Mutating a minibinder against triosephosphate isomerase

Target, triosephosphate isomerase from Gammaproteobacteria: MRAKLVIANWKMNADKAMLAKLLAGYVAAIKPPVKAVACPPAPYLAQAQQQLDGTAIALGAQNVSQFEKGAYTGEVSLSMLQDLGCEYVILGHSERRSLFGEQDTDIAEKFVATIAAV

Starting minibinder: DEEVIVLDMDGVVRRARAGRGSVIAIPADGSDDAVSFPFDPRRPERYRETVLRYLRADPIIIVRLRPPQ

Folding the sequences together gives this model.
């Protein structure tokens, strides 16, 4: 079986109990050569990191700010995601374009900021 | 290469084959030709124009913050 990378985008769906149950299911069910990335909403990344530590399931984020820190109330920076053990980040999801006005130039700046940390 | 699958929780699925680079751009039109390339992270601004070109196809972009071993 060839390698598969599954990016599981939870969108805006989580609570503490759901996170614990669904991640336990990923850990129990997902075997090589399949690799899965759980991408829960930002408020749940720390809990996910703790539960996934030592497992084969990777953690991902659904968004990131182009900015490193500062006067950007509500935003999450790349360094915060890395601190929480995220190994993947999703940029440019169509919902962000269509619902929140994210433009190609916004996505490009997030991309530039993100690859600087790789 | 590997098969990359983005599985949205509402059931929407995108898939493509991608190389081993740190960036995977999966076009909205269902093309199997994901873009994957190495880059110099010390000069990220050099890739702004490249990514703007790929963004014209409204891709979902996955960046690997840690390249595969």
């Amino acid at each position: 079986m060839r390698a598969k990378l599954v990016i599981a985008n939870w969108k805006m769906n989580a609570d503490k109990a759901m996170l614990a149950k669904l991640l336990a299911g990923y850990v129990a069910a997902i075997k090589p050569p399949v690799k899965a990335v759980a991408c829960p909403p930002a408020p749940y990344l720390a809990q996910a990191q703790q539960q996934l530590d030592g497992t084969a399931i990777a953690l991902g984020a659904q968004n990131v700010s182009q900015f490193e820190k500062g006067a950007y109330t509500g935003e999450v920076s790349l360094s915060m995601l890395q601190d929480l053990g995220c190994e993947y980040v999703i940029l440019g999801h169509s919902e962000r374009r269509s619902l929140f006005g994210e433009q190609d130039t916004d996505i490009a700046e997030k991309f530039v900021a993100t690859i600087a940390a790789v | 290469d590997e098969e990359v699958i983005v599985l949205d929780m509402d059931g929407v699925v995108r898939r493509a084959r991608a190389g081993r680079g740190s960036v995977i751009a999966i076009p909205a039109d269902g093309s199997d030709d994901a873009v994957s390339f190495p880059f110099d992270p010390r000069r990220p601004e050099r890739y702004r124009e490249t990514v703007l070109r790929y963004l014209r196809a409204d891709p979902i972009i996955i960046v690997r913050l840690r390249p595969p071993q």

Nothing here was measured; every structure and every effect on binding was a computed prediction.

Round 1. With L7→F in the binder's first strand, the target was predicted to be held about as tightly as before. L7 had made backbone hydrogen bonds to target I7 and N9. The phenylalanine kept them and also lay against target V6, I7 and A8, but binder D8 lost its hydrogen bonds to target N9 and H93, and binder M9 lost its backbone bond to N9. The added packing may have been offset by these losses. The starting design remained the current lead.

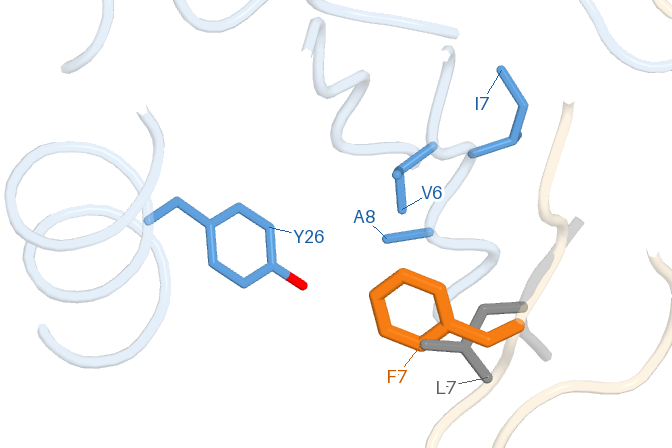
Binder L7→F with target V6, I7, A8 and Y26, showing the old side chain in gray, the new one in orange and the target residues in blue. These views use one predicted model apiece and draw its polar contacts as dashes; a bond that most other predictions lack is treated as absent in the text.

Round 2. Once R48→K was introduced in the binder's helix, modelled binding became neither appreciably tighter nor weaker. Like arginine, lysine formed a salt bridge with target E109 and rested against target V112. Either long, positively charged side chain apparently suited this spot. The current lead kept R48.

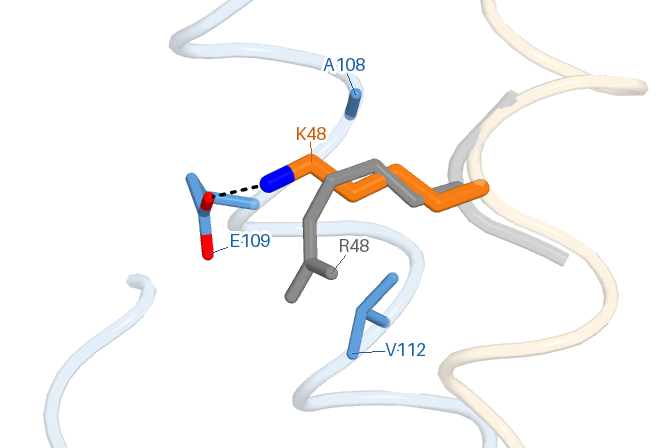
Binder R48→K with target A108, E109 and V112.

Round 3. E3→K, in the first strand, left the design a roughly equal binder by prediction. The backbone hydrogen bonds to target A3 and L5 survived, while the contact with target K4 disappeared, as did some contacts of binder I5 and D8. Strand pairing runs through the main chain, which may be why a charge reversal was tolerated. The mutation was not kept.

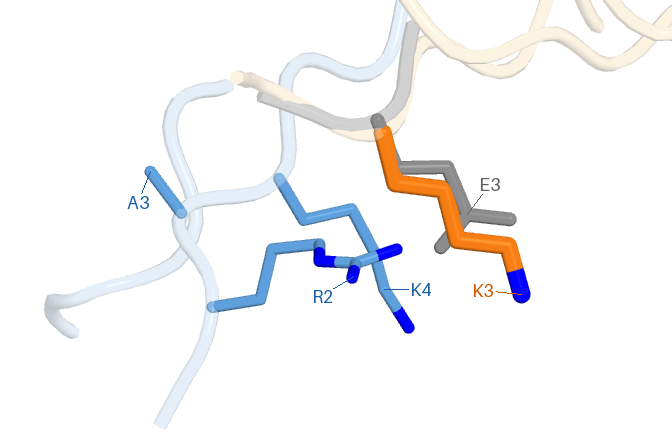
Binder E3→K with target R2, A3 and K4.

Round 4. With F39→Y in a binder loop, the target was expected to be held more tightly. Both rings lay against target I115 and V118, at the end of a helix, and the added hydroxyl showed no hydrogen bond to the target. Elsewhere, binder V63 gained contact with target L91, and binder L65 with target V89. The binder may have seated differently, but the contacts of position 39 itself did not explain the gain. This design became the current lead.

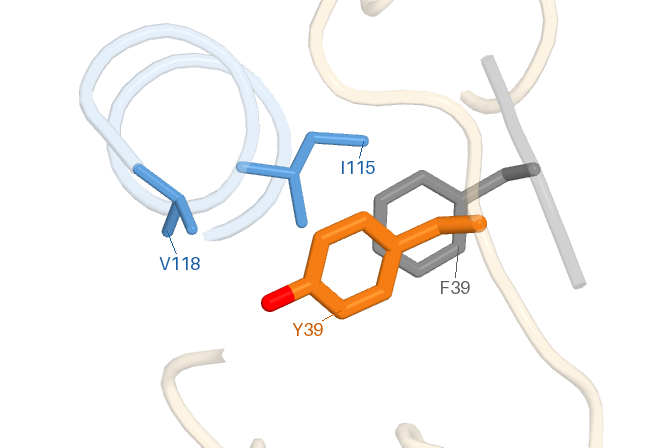
Binder F39→Y with target I115 and V118.

Round 5. Once D58→N was introduced in the loop before the binder's fifth strand, predicted binding became weaker. D58 had formed a salt bridge with target R97, despite sitting near the like charge of target D104. Asparagine, similar in size but neutral, still touched R97 and made a hydrogen bond in place of the bridge. The attraction to R97 seemed to be worth more than any relief from D104. D58 stayed.

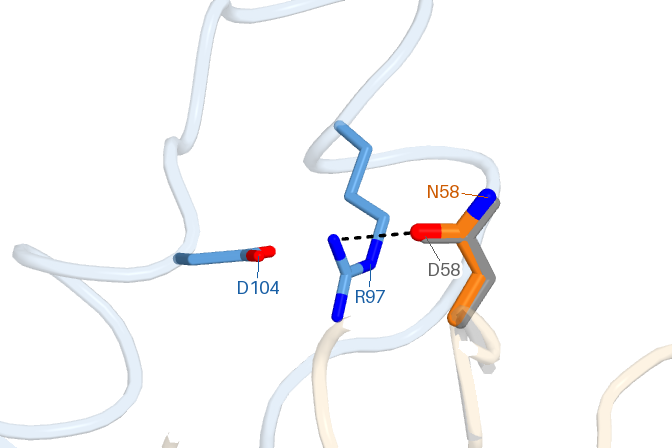
Binder D58→N with target R97 and D104.

Round 6. A28→Q, in a binder loop, left the design a stronger binder in the model. Alanine had made no lasting contact with the target. Glutamine reached across to hydrogen-bond with the backbone of target G92 and S94, and it also bonded to the S94 side chain and lay against that residue. Its length, with an amide able to both donate and accept hydrogen bonds, probably let it engage this polar patch. Q28 joined Y39 in the current lead.

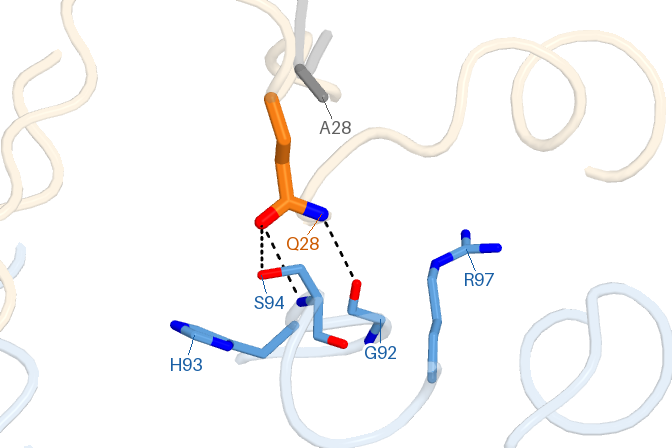
Binder A28→Q with target G92, H93, S94 and R97.

Round 7. With R48→G in the binder's helix, the predicted hold on the target was far weaker. The salt bridge to target E109 and the packing against V112 both vanished, leaving only a glancing contact with target F111. Binder P44 and L52 also lost contacts along the same target helix. Since lysine had served equally well, the loss probably reflected removal of a long cationic side chain, perhaps compounded by glycine's tendency to destabilize helices. R48 was retained.

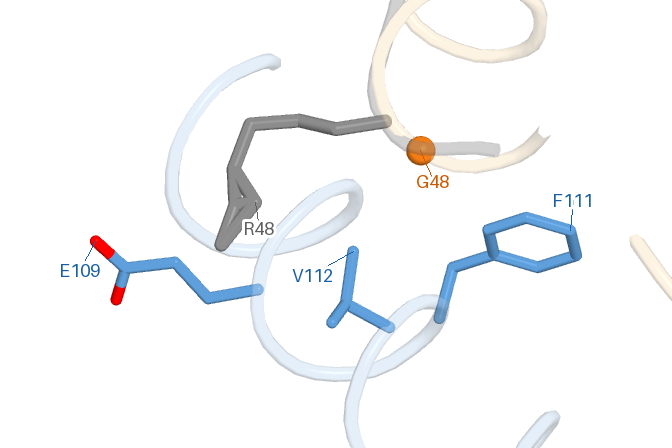
Binder R48→G with target E109, F111 and V112.

Round 8. Once D10→K was introduced in the loop after the binder's first strand, computed binding became much weaker. D10 had touched target K11 and formed a salt bridge with it. Lysine found no stable partner, even with target E95 nearby, and binder D8 lost its hold on target N9. Placing a positive charge beside K11 plausibly turned an attraction into a repulsion. The mutation was dropped.

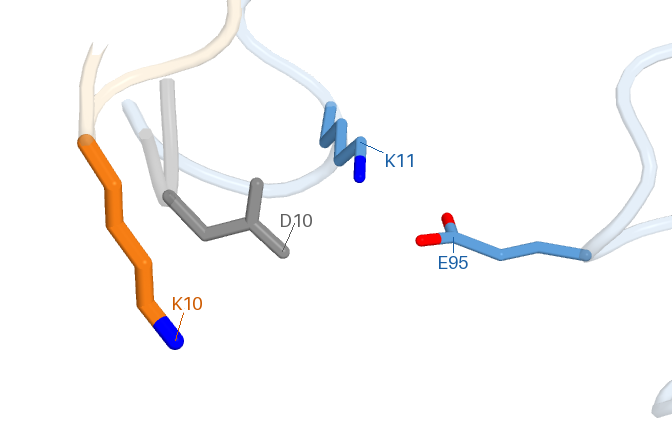
Binder D10→K with target K11 and E95.

Round 9. Y39→N left the design a far weaker binder by prediction. Tyrosine had covered both target I115 and V118, whereas asparagine reached only I115. Binder P41 and P44 picked up contacts on that helix, while binder I5 and D8 lost some along the paired strand. A short polar side chain was probably a poor match for this hydrophobic patch, though that need not have been the whole cause. The current lead kept Y39.

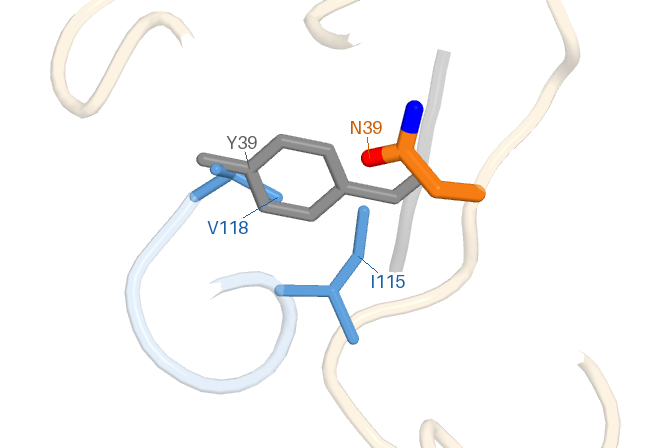
Binder Y39→N with target I115 and V118.

Round 10. With D1→E at the binder's N-terminus, the target was modelled as held about equally tightly. Aspartate had only grazed target R2, and the longer glutamate formed a salt bridge with it. An ion pair at a chain end, where mobility and exposure to water tend to be high, may have been worth little. The mutation was not carried forward.

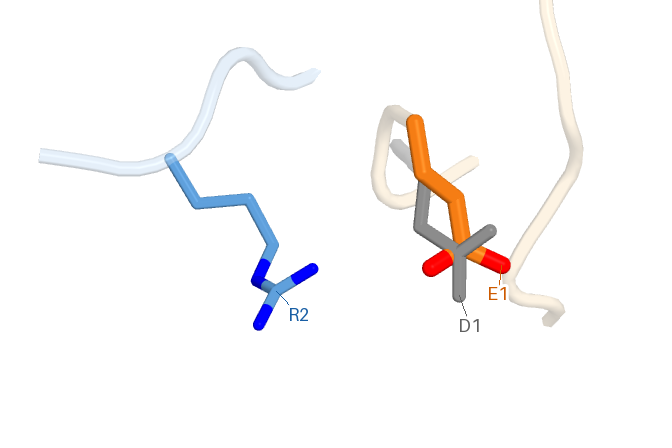
Binder D1→E with target R2.

Round 11. Once D58→A was introduced, the design became a weaker binder in the prediction. Alanine still touched target R97 but could not form the salt bridge, and binder L65 lost contact with target C86 and Y88. Together with the asparagine result, this suggested that merely touching R97 was no substitute for pairing with its charge. The current lead was unchanged.

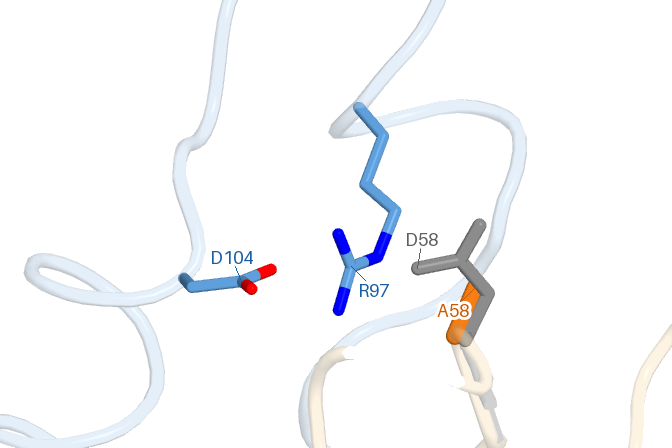
Binder D58→A with target R97 and D104.

Round 12. Y39→F, restoring the binder's original residue, left predicted binding far weaker. Phenylalanine met target I115 and V118 just as tyrosine had, so the local contacts did not account for the drop. Farther away, binder Q28 lost its hydrogen bond to the backbone of target G92, and binder V63 lost contact with target F111. Q28 had been absent in round 4, so an indirect effect on it might explain why this loss exceeded the earlier gain. Y39 stayed.

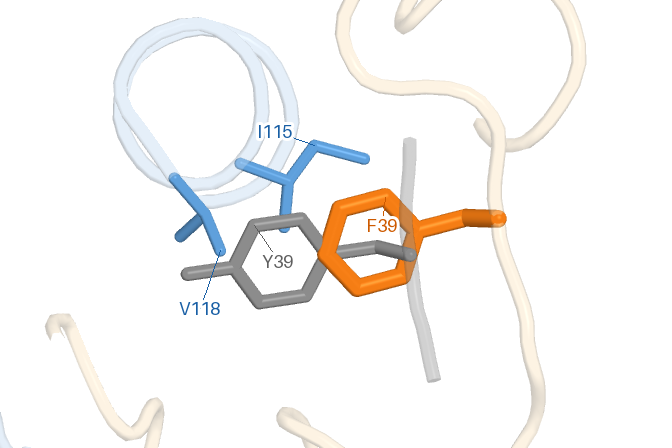
Binder Y39→F with target I115 and V118.

Round 13. With D1→A in the binder, the expected hold on the target was about the same. The faint contact with target R2 disappeared and nothing replaced it. Aspartate, glutamate and alanine had now fared alike, suggesting that this terminal position contributed little. The current lead kept D1.

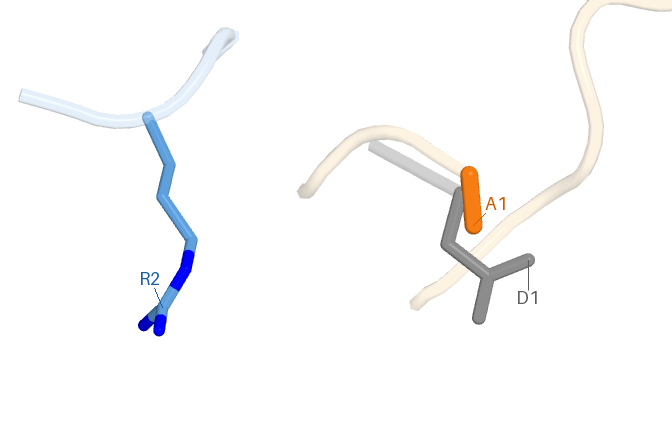
Binder D1→A with target R2.

Round 14. Once R17→E was introduced in the binder's second strand, predicted binding was essentially neither tighter nor weaker. R17 had sat near the like charge of target R2, and glutamate converted that arrangement into a salt bridge. Favorable as this looked, it matched round 10 in suggesting that R2, near the start of the target chain, offered little reward for charge pairing. The mutation was set aside.

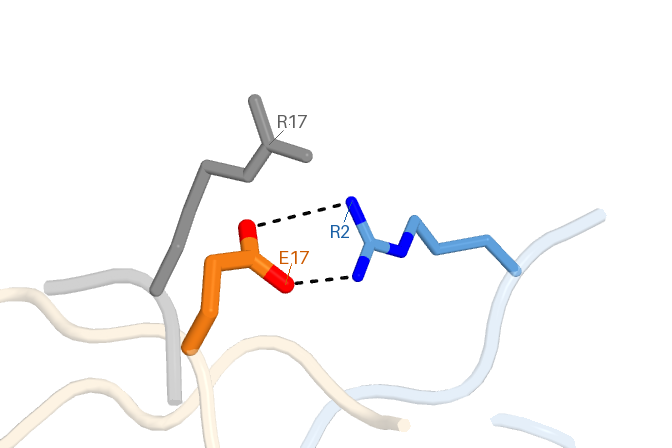
Binder R17→E with target R2.

Round 15. D58→G left the design a weaker binder in the model. The salt bridge and packing with target R97 shrank to a marginal contact. Asparagine, alanine and glycine differ in size and flexibility, yet all lowered predicted binding, which pointed to the missing negative charge as the common cause. D58 was retained.

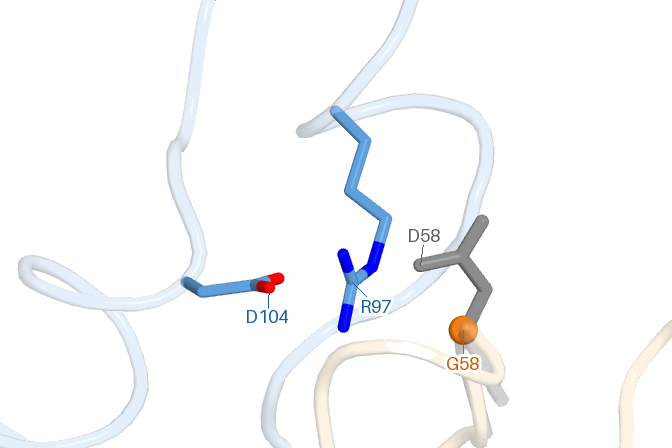
Binder D58→G with target R97 and D104.

Round 16. With Y39→L in the binder, the target was predicted to be held far more weakly. Leucine kept the contacts with target I115 and V118 and even added F111, so hydrophobic contact alone did not explain the preference for tyrosine. As with phenylalanine, binder Q28 lost its bond to target G92, and binder D10 no longer lay against target K11. Tyrosine may have helped position the binder as a whole, and it remained in the current lead.

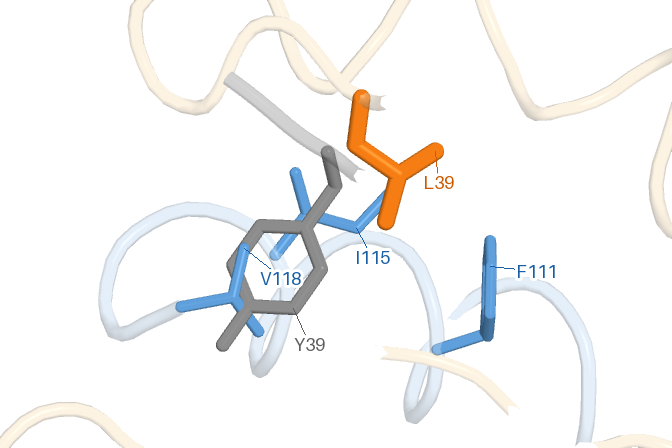
Binder Y39→L with target F111, I115 and V118.

Round 17. Once L55→A was introduced in the binder's helix, modelled binding became much weaker. Leucine had nestled against target D104, I107 and A108. Alanine reached only D104 of these, although its backbone gained a hydrogen bond to target R97. That bond apparently could not make up for the hydrophobic packing lost at I107 and A108. L55 stayed.

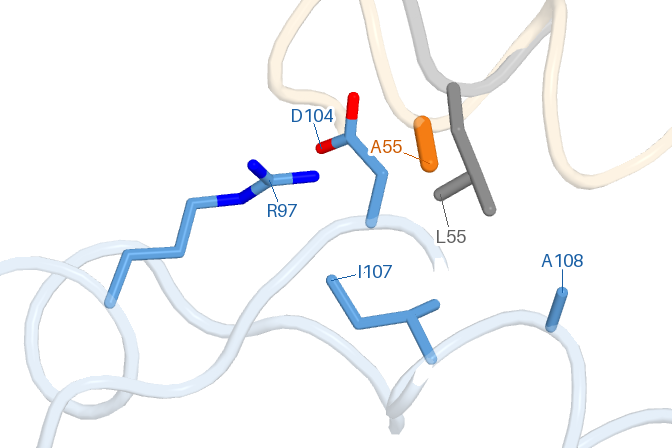
Binder L55→A with target R97, D104, I107 and A108.

Round 18. P59→H, at the start of the fifth strand, left the design a stronger binder by prediction. Proline had only brushed target L91, G92 and R97. With histidine, the backbones of both binder H59 and L55 hydrogen-bonded to R97, and binder D58 kept its salt bridge while losing its packing there. Because the new bonds came from the main chain, release from proline's constrained geometry may have mattered more than the imidazole ring. H59 entered the current lead alongside Q28 and Y39.

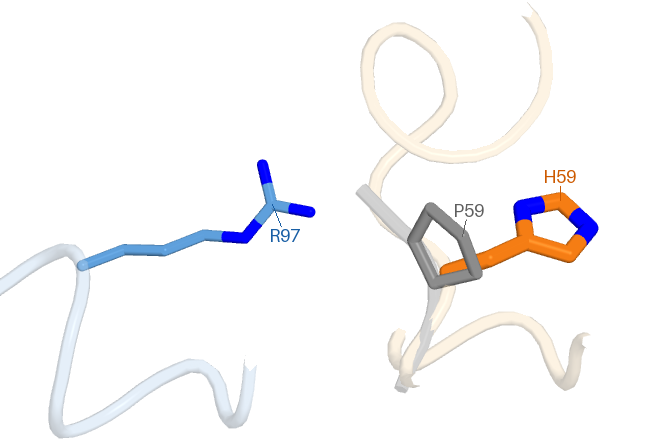
Binder P59→H with target R97.

Round 19. With I60→L in the binder's fifth strand, the computed hold on the target was about equally tight. Leucine lay against target I90 and H93, as isoleucine had, so either isomer seemed to fit. Binder F37 regained contact with target F111, while binder I62 lost target I90 and binder H59 lost its bond to target R97. That bond alone was therefore unlikely to explain the previous gain. The current lead kept I60.

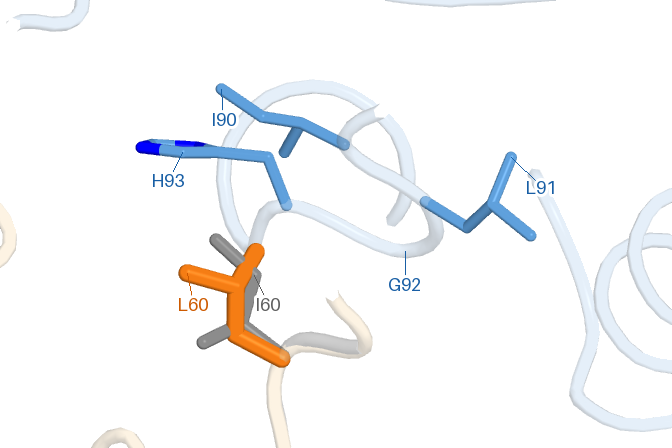
Binder I60→L with target I90, L91, G92 and H93.

The best design overall was the one from round 18, carrying A28→Q, F39→Y and P59→H. It was predicted to bind far better than the starting design, and its interface was modelled with confidence.

Final sequence: DEEVIVLDMDGVVRRARAGRGSVIAIPQDGSDDAVSFPYDPRRPERYRETVLRYLRADHIIIVRLRPPQ

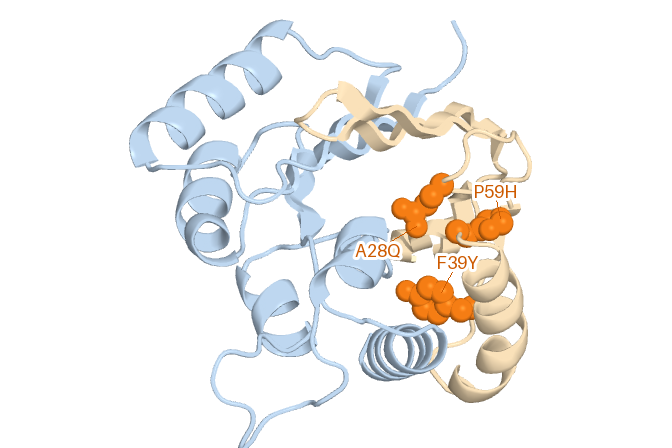
The whole final complex, with the target in pale blue, the binder in pale orange and the side chains that differ from the start as orange spheres.

The predictions favored a binder that paired backbone to backbone with two target strands. Binder residues 3 to 9 ran along target A3 to N9, and binder I61, V63 and L65 bonded to target L91, V89 and E87. The substitutions tried on these strands, at binder positions 3, 7 and 60, made little difference. Along the target helix spanning D104 to A116, the models favored a bulky hydrophobic residue at binder 55 and a long cation, arginine or lysine, at binder 48 opposite target E109. At binder 39, over target I115 and V118, tyrosine surpassed every alternative tried.

On the polar surface, the predictions favored aspartate at binder 10 and 58, facing target K11 and R97 respectively. They also favored glutamine at binder 28, long enough to reach target G92 and S94, and histidine over proline at binder 59. The changes to avoid in the binder were reversing the charge at 10, neutralizing 58, cutting back the side chains at 48 or 55, and replacing Y39. New salt bridges to target R2 brought no predicted benefit.